Fitting a helical minibinder to a HipA domain-containing protein

How can a small protein cover a surface where oily side chains lie among charged and polar ones? Burying hydrocarbon is generally favorable, but a polar group stripped of water needs a new partner. That was the problem posed by our target, a HipA domain-containing protein from Bacteroidales.

The target sequence was: MDLPENFKQYIIKFKEPDDSPTTEIEMIYSEMAAAAGINMMPCFLKEIDGRNHFVTERFDHKNGEKIFSQTLAAIMPGADDYMKPCWIADTLRLPQEDKDQIFIRMVFNYVAGISDDHNKNISFIMDKTGAWRLSPAYDVMFTANAWENSSAHIHSMGVMGKRSALTTRDFVNFAEDFVEEPEKKILQVFML

The starting binder, 81 residues long, was: DDDDDDDDEEIERLLRRLRRRLRRRGRRARRMLARDPSAFREARDILFSAFERIFSVMALQVRNPDASRAEILAVLRAALA

In silico complex, binder last:
Amino acid sequence: MDLPENFKQYIIKFKEPDDSPTTEIEMIYSEMAAAAGINMMPCFLKEIDGRNHFVTERFDHKNGEKIFSQTLAAIMPGADDYMKPCWIADTLRLPQEDKDQIFIRMVFNYVAGISDDHNKNISFIMDKTGAWRLSPAYDVMFTANAWENSSAHIHSMGVMGKRSALTTRDFVNFAEDFVEEPEKKILQVFML
Amino acid sequence: DDDDDDDDEEIERLLRRLRRRLRRRGRRARRMLARDPSAFREARDILFSAFERIFSVMALQVRNPDASRAEILAVLRAALA
Repeated sequence: MDLPENFKQYIIKFKEPDDSPTTEIEMIYSEMAAAAGINMMPCFLKEIDGRNHFVTERFDHKNGEKIFSQTLAAIMPGADDYMKPCWIADTLRLPQEDKDQIFIRMVFNYVAGISDDHNKNISFIMDKTGAWRLSPAYDVMFTANAWENSSAHIHSMGVMGKRSALTTRDFVNFAEDFVEEPEKKILQVFML
Repeated sequence: DDDDDDDDEEIERLLRRLRRRLRRRGRRARRMLARDPSAFREARDILFSAFERIFSVMALQVRNPDASRAEILAVLRAALA
């Protein structure tokens, strides 16, 4: 069956039966990510019978057709450092806009304490011409560990071998030859 | 020199305290939402404010890469006040 032009498909994450506010927290983090300039699909909370469900538009469908996508985990099993998606971006010739997105998503995840930033949360999409792009960000939320654990935050994805206690200099060093004006991009990430 | 080492240790200590405060604010926001989901805007404001406090140290270093350790400490102390 052909779907109408501009047909949109959604993913619904249902509120669990317990009192955990995971859907509300995901909405708050999605709003913060968007405010930081991260490319996010539209999302919102939908209340049904007093429960807030998290709804997001799918990035891997357009007008009913599936867009080929692969996670970083699928392309490079065991990838555990943000240098890996940089290498893939160069290899697949992603535009500079996508490289900038990898950088600001890394900075955001570290500063916002999203330590469960594993390699299944980064995806690449390919159109029918074979051109690759970085997908919009998804699953931009922390686990309970980010707020419940000790003072040491150890991220699933490292930054040139460091997984905690990163400084501005670490981010600027990472950006060498990957993005231009990394200090400016960092400031743009943290505009209110 | 010895002053520089002492300041670096204090910067790290204050950063750990700031991260602990972020975690406390996060737990408060979570409990607020668990008790009353309609408090969404207030919980969001708590989290955004905590995020901005961590940002203050990074923003100083980016805007003024020659910022002294004393200037960094002053911002950290204000963020923890």

Every structure and change in binding here was predicted, not measured. Each variant made two binder mutations in the incumbent, the best design so far, and was compared with it.

Following R30E and F55M, predicted affinity increased greatly over the start. On the binder's first helix, Glu30 gave up arginine's hydrogen bond to target Ser20, kept Pro21 and Trp147, and added Ala144. On the second helix, Phe55 had touched only target Phe190, whereas Met55 also reached Val111, Val189 and Leu192, perhaps because a flexible chain could follow that nonpolar surface. Both mutations were carried forward.

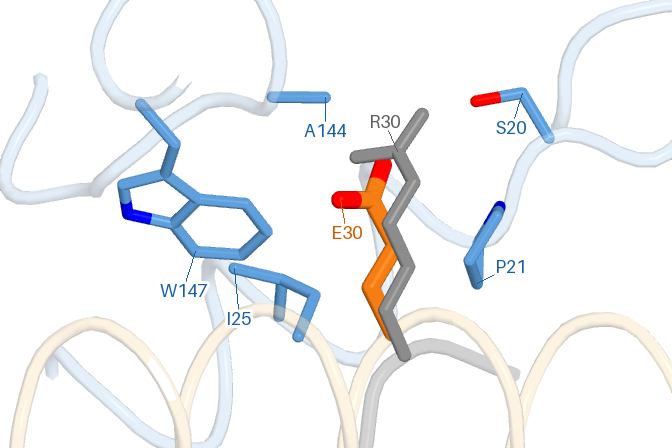
R30E near target Ser20, Pro21 and Trp147, with the old side chain gray, the new one orange and target residues blue. These views use one predicted model apiece and draw its polar contacts as dashes; the text counts only contacts that most of the models share.

With F51H and R63E, affinity was expected to decrease. Binder Phe51 had nestled among target Met32, Ala36, Phe108, Val111, Ala112 and Leu192. Histidine kept Met32 and Ala112 and hydrogen-bonded to Tyr29, while binder Glu63 nearly lost target Leu187. Either change could have been responsible.

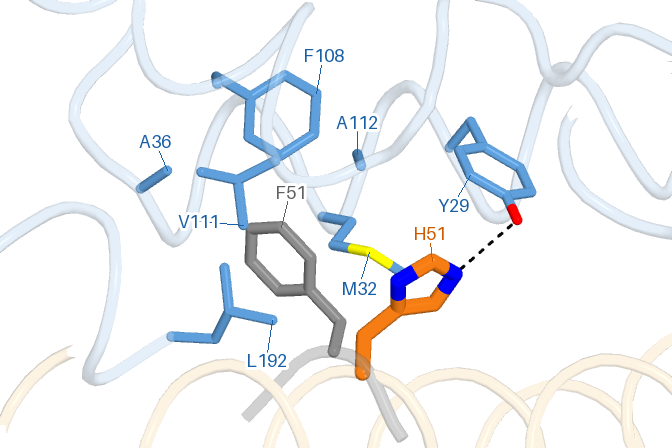
F51H among target Tyr29, Met32 and Ala112.

F51Y and M58Y left modelled binding about flat. Binder Tyr51 hydrogen-bonded to the target backbone at Val189, and binder Tyr58 did so at Leu166. The new bonds may only have repaid the cost of taking hydroxyls out of water, and the incumbent stayed.

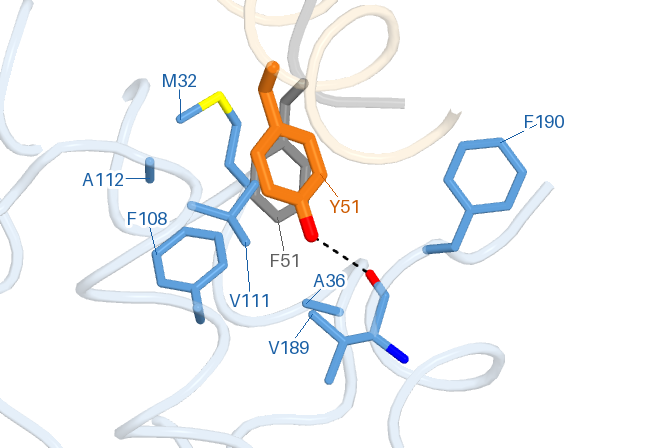
F51Y among target Met32, Phe108 and Val189.

With A29F and F40I introduced, predicted affinity fell sharply. Binder Ala29 had made no lasting contact, but Phe40 had lain against target Glu24, Met27, Ile28 and Leu45. Isoleucine may have covered that patch poorly, though no reliable complex emerged to show it.

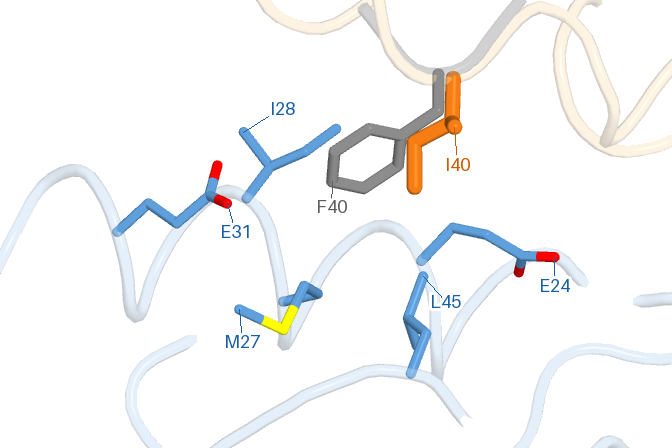
F40I beside target Glu24, Met27, Ile28 and Leu45.

Computed affinity decreased greatly following E12D and M58P. The shorter binder Asp12 lost target Thr167, and Pro58 kept target Phe190 but dropped methionine's contacts with Val111 and Phe171. Proline also lacks a backbone hydrogen-bond donor and may have disturbed the second helix.

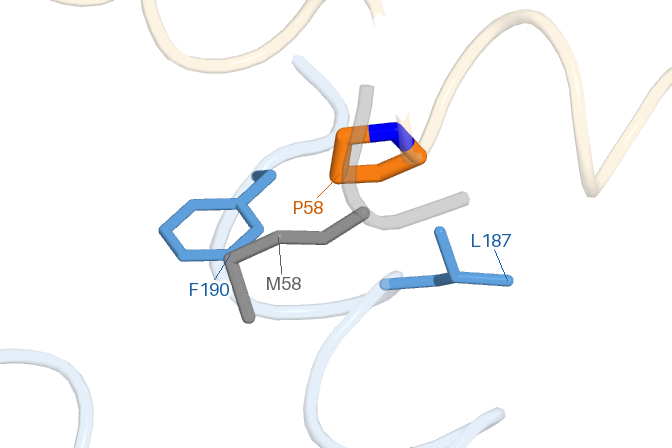
M58P near target Leu187 and Phe190, with the old binder laid onto the new pose.

Given E52L and M55L, affinity was expected to drop steeply. Binder position 52 still touched target Leu192, but Leu55 reached only target Val111 and Phe190, losing Val189 and Leu192. Branched leucine may have fitted less well than methionine, although a charge was removed too.

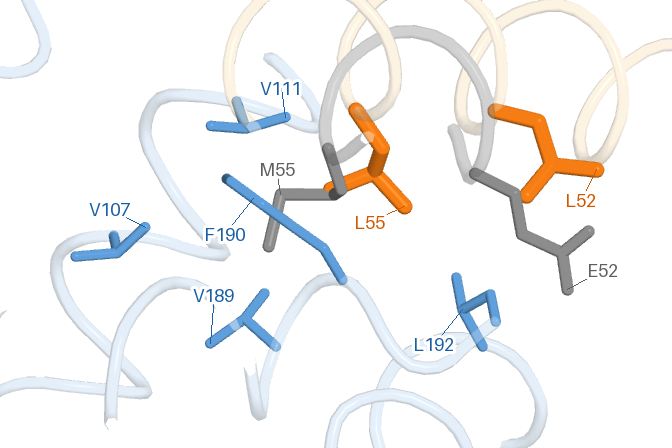
M55L and E52L near target Val111, Phe190 and Leu192.

A34S and R44I sent predicted binding far down, with no dependable placement on the target. Binder Ala34 had touched target Pro21, while Arg44 had rested on target Ile28 and formed a salt bridge with Glu31. Isoleucine could not supply that charge, one plausible cause.

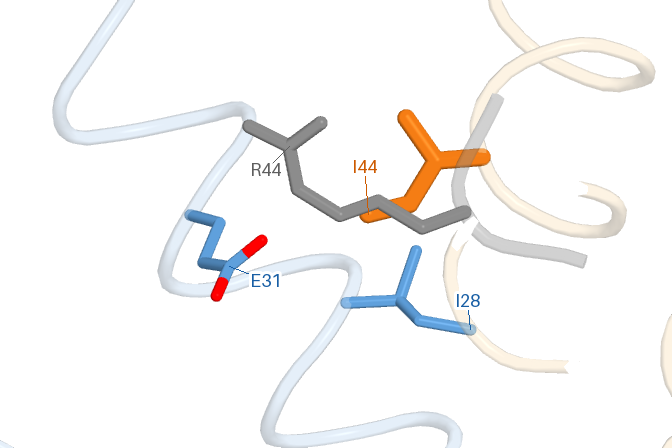
R44I beside target Ile28 and Glu31.

With E12R and E30L introduced, modelled affinity fell heavily. Binder Glu12 had touched target Thr167, and Glu30 had sat against target Pro21, Ala144 and Trp147. The pair made an arginine-rich helix more positive, but the resulting complex was too uncertain to interpret.

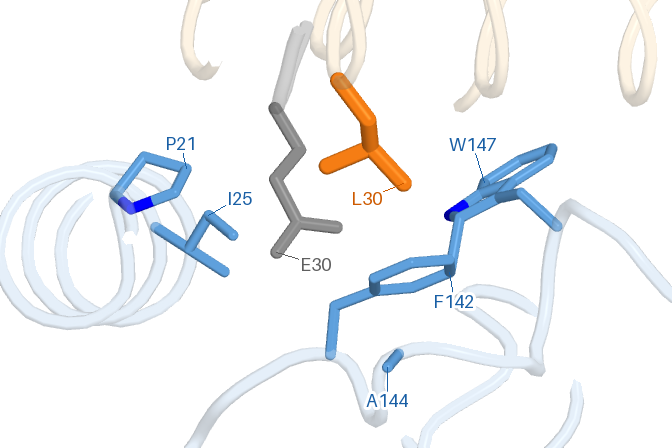
E30L near target Pro21, Ala144 and Trp147.

Predicted affinity following L15K and E30L decreased greatly, again without a trustworthy structure. Binder Leu15 had only grazed target Thr168. The shared E30L suggested that glutamate mattered, perhaps by balancing nearby binder arginines, but that mutation was never tested alone.

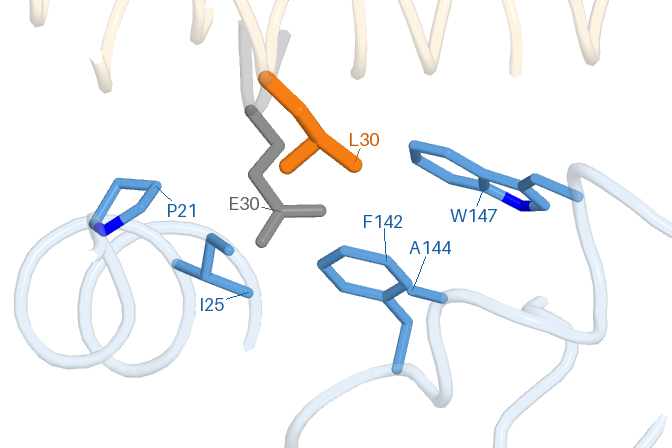
E30L among target Pro21, Ile25, Phe142 and Trp147.

With L47I and F51H, affinity was expected to increase. Binder Ile47 kept target Ile28 and added Tyr29, the same tyrosine to which His51 hydrogen-bonded in exchange for some of phenylalanine's nonpolar contacts. Binder Arg27 also gained a salt bridge to target Glu148. Since F51H had lost ground alongside R63E, its companion evidently mattered: isoleucine may have complemented it, or Glu63 may have masked a benefit. This variant became the incumbent.

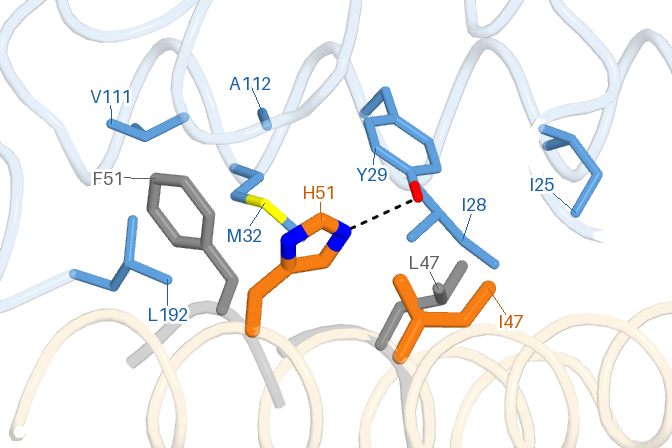
F51H and L47I near target Ile28, Tyr29 and Met32.

A34R and F40Y left computed binding roughly level. Binder Ala34 had just brushed target Asp19 and Pro21, whereas arginine hydrogen-bonded to the backbone of Asp18. Binder Tyr40 kept the ring's contacts and hydrogen-bonded to target Glu31 and the Ile28 backbone. Extra bonds brought no clear gain, and neither mutation was kept.

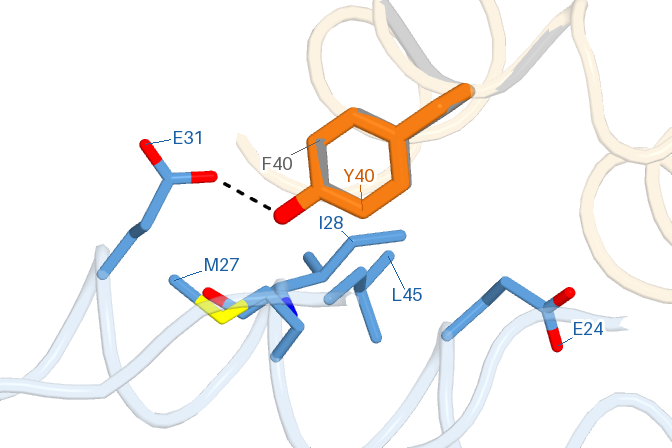
F40Y beside target Met27, Ile28 and Glu31.

With F40Y and R63L introduced, predicted affinity fell. Binder Tyr40 made those same hydrogen bonds, Leu63 touched target Leu187 as arginine had, and binder Met58 lost target Thr168. Both variants replacing binder Arg63 had now lost ground, which hinted at a role for its charge that the contacts did not explain.

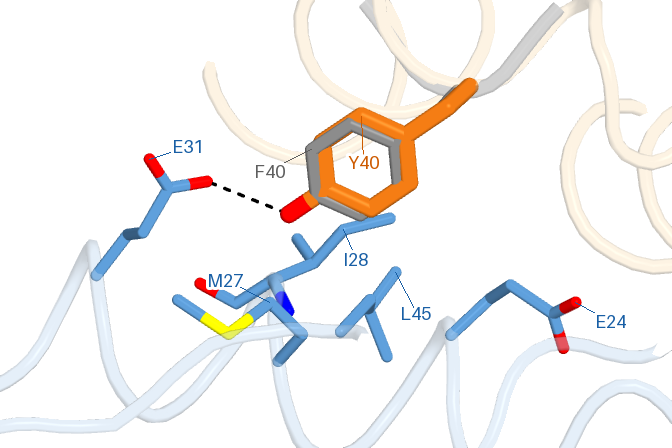
F40Y among target Glu24, Ile28, Glu31 and Leu45.

Modelled affinity decreased greatly following F40M and A59V. Binder Met40 lost the ring's contact with target Glu31, while Val59 added target Leu187 to alanine's contact with Phe190. Binder His51 traded its hydrogen bond with target Tyr29 for one to the Ala112 backbone, suggesting that the helix had settled differently.

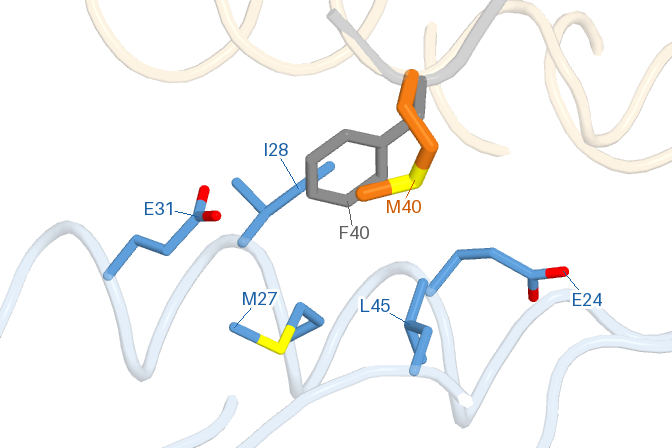
F40M beside target Met27, Ile28 and Glu31.

Given A34G and I47F, a large decrease in affinity was expected. Binder Gly34 remained at the fringe of the interface and Phe47 still met target Ile28 and Tyr29, but binder Glu30 lost target Trp147 and binder Phe48 lost target Ile28. Glycine may have loosened the first helix, or the larger ring may have crowded its neighbors.

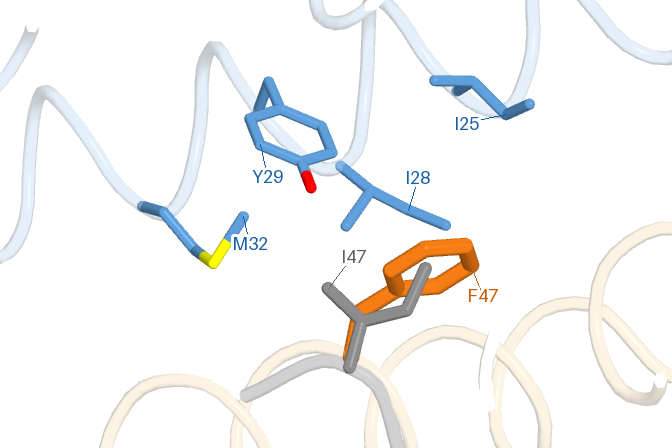
I47F near target Ile25, Ile28 and Tyr29.

F48L and E52V brought predicted binding down. Binder Phe48 had spanned target Ile28, Glu31 and Met32, whereas leucine reached only Met32. Binder Val52 lost glutamate's contact with target Leu192. Both smaller side chains probably left surface uncovered.

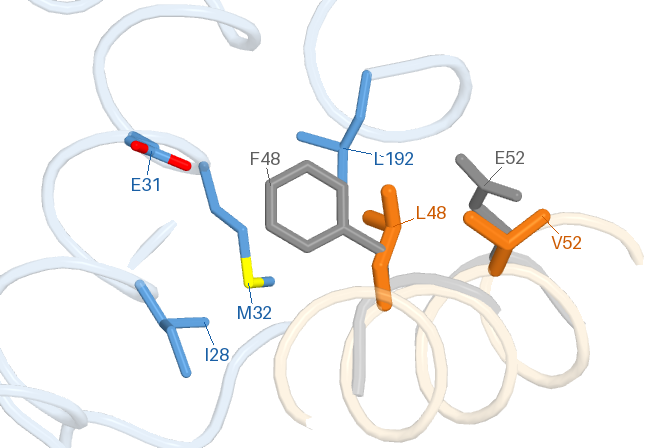
F48L and E52V near target Ile28, Met32 and Leu192.

With H51F and V62I introduced, computed affinity fell sharply. Restoring binder Phe51 removed the hydrogen bond to target Tyr29 without recovering all the ring's earlier contacts. Binder Ile62 added target Ile186 to valine's contacts. The result fitted a useful role for histidine, though isoleucine's extra bulk could also have hurt.

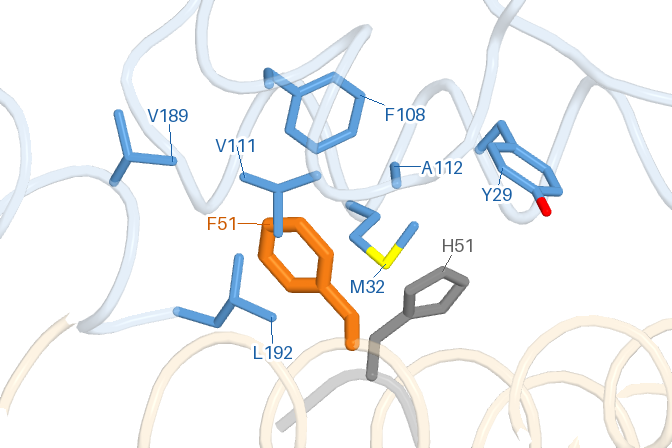
H51F among target Tyr29, Met32, Val111 and Ala112.

Predicted affinity following R44Y and M55Q decreased, and the binder sat differently. Its Tyr44 touched target Val111, with the salt bridge to Glu31 gone. Its Gln55 left methionine's nonpolar patch for target Phe142 and Trp147, hydrogen-bonding to the backbones of Ala112 and Gly113. The original placement may have depended on either replaced side chain.

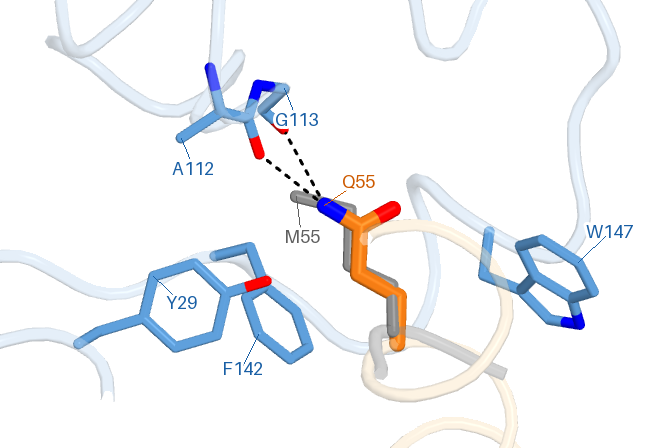
M55Q near target Ala112, Gly113, Phe142 and Trp147, with the old binder laid onto the new pose.

The best design therefore carried R30E, L47I, F51H and F55M. Its complex was modelled with confidence, and it was predicted to bind far better than the start.

Its sequence was: DDDDDDDDEEIERLLRRLRRRLRRRGRRAERMLARDPSAFREARDIIFSAHERIMSVMALQVRNPDASRAEILAVLRAALA

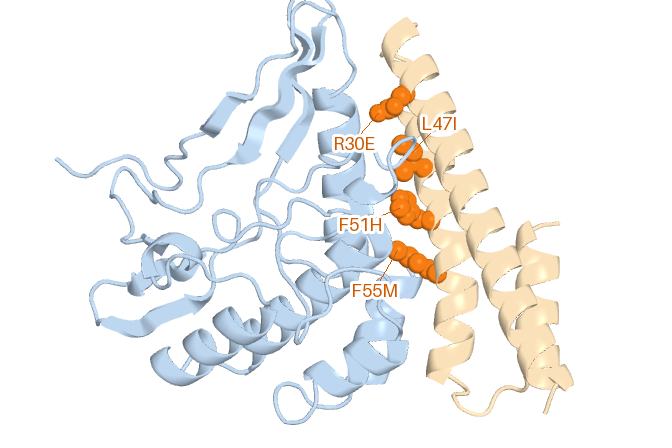
The final complex, with the target pale blue, the binder pale orange and side chains differing from the start as orange spheres.

So what did this target want? Because mutations came in pairs, each preference remained an inference. The predictions favored a largely nonpolar face on the binder's second helix: an aromatic ring at position 40 against target Met27 and Ile28, phenylalanine at 48 over target Met32, methionines at 55 and 58 against target Val111 and Phe190, and small side chains at 59 and 62. Within that face, they favored binder Ile47 and His51 together at target Tyr29. Around it, they favored glutamate at 30 beside target Trp147, arginine at 44 opposite target Glu31, and arginine at 63 along target Leu187. They argued against proline or glycine in the helices, branched replacements at 40 and 55, and extra bulk at 47, and they did not reward added hydrogen bonds for their own sake.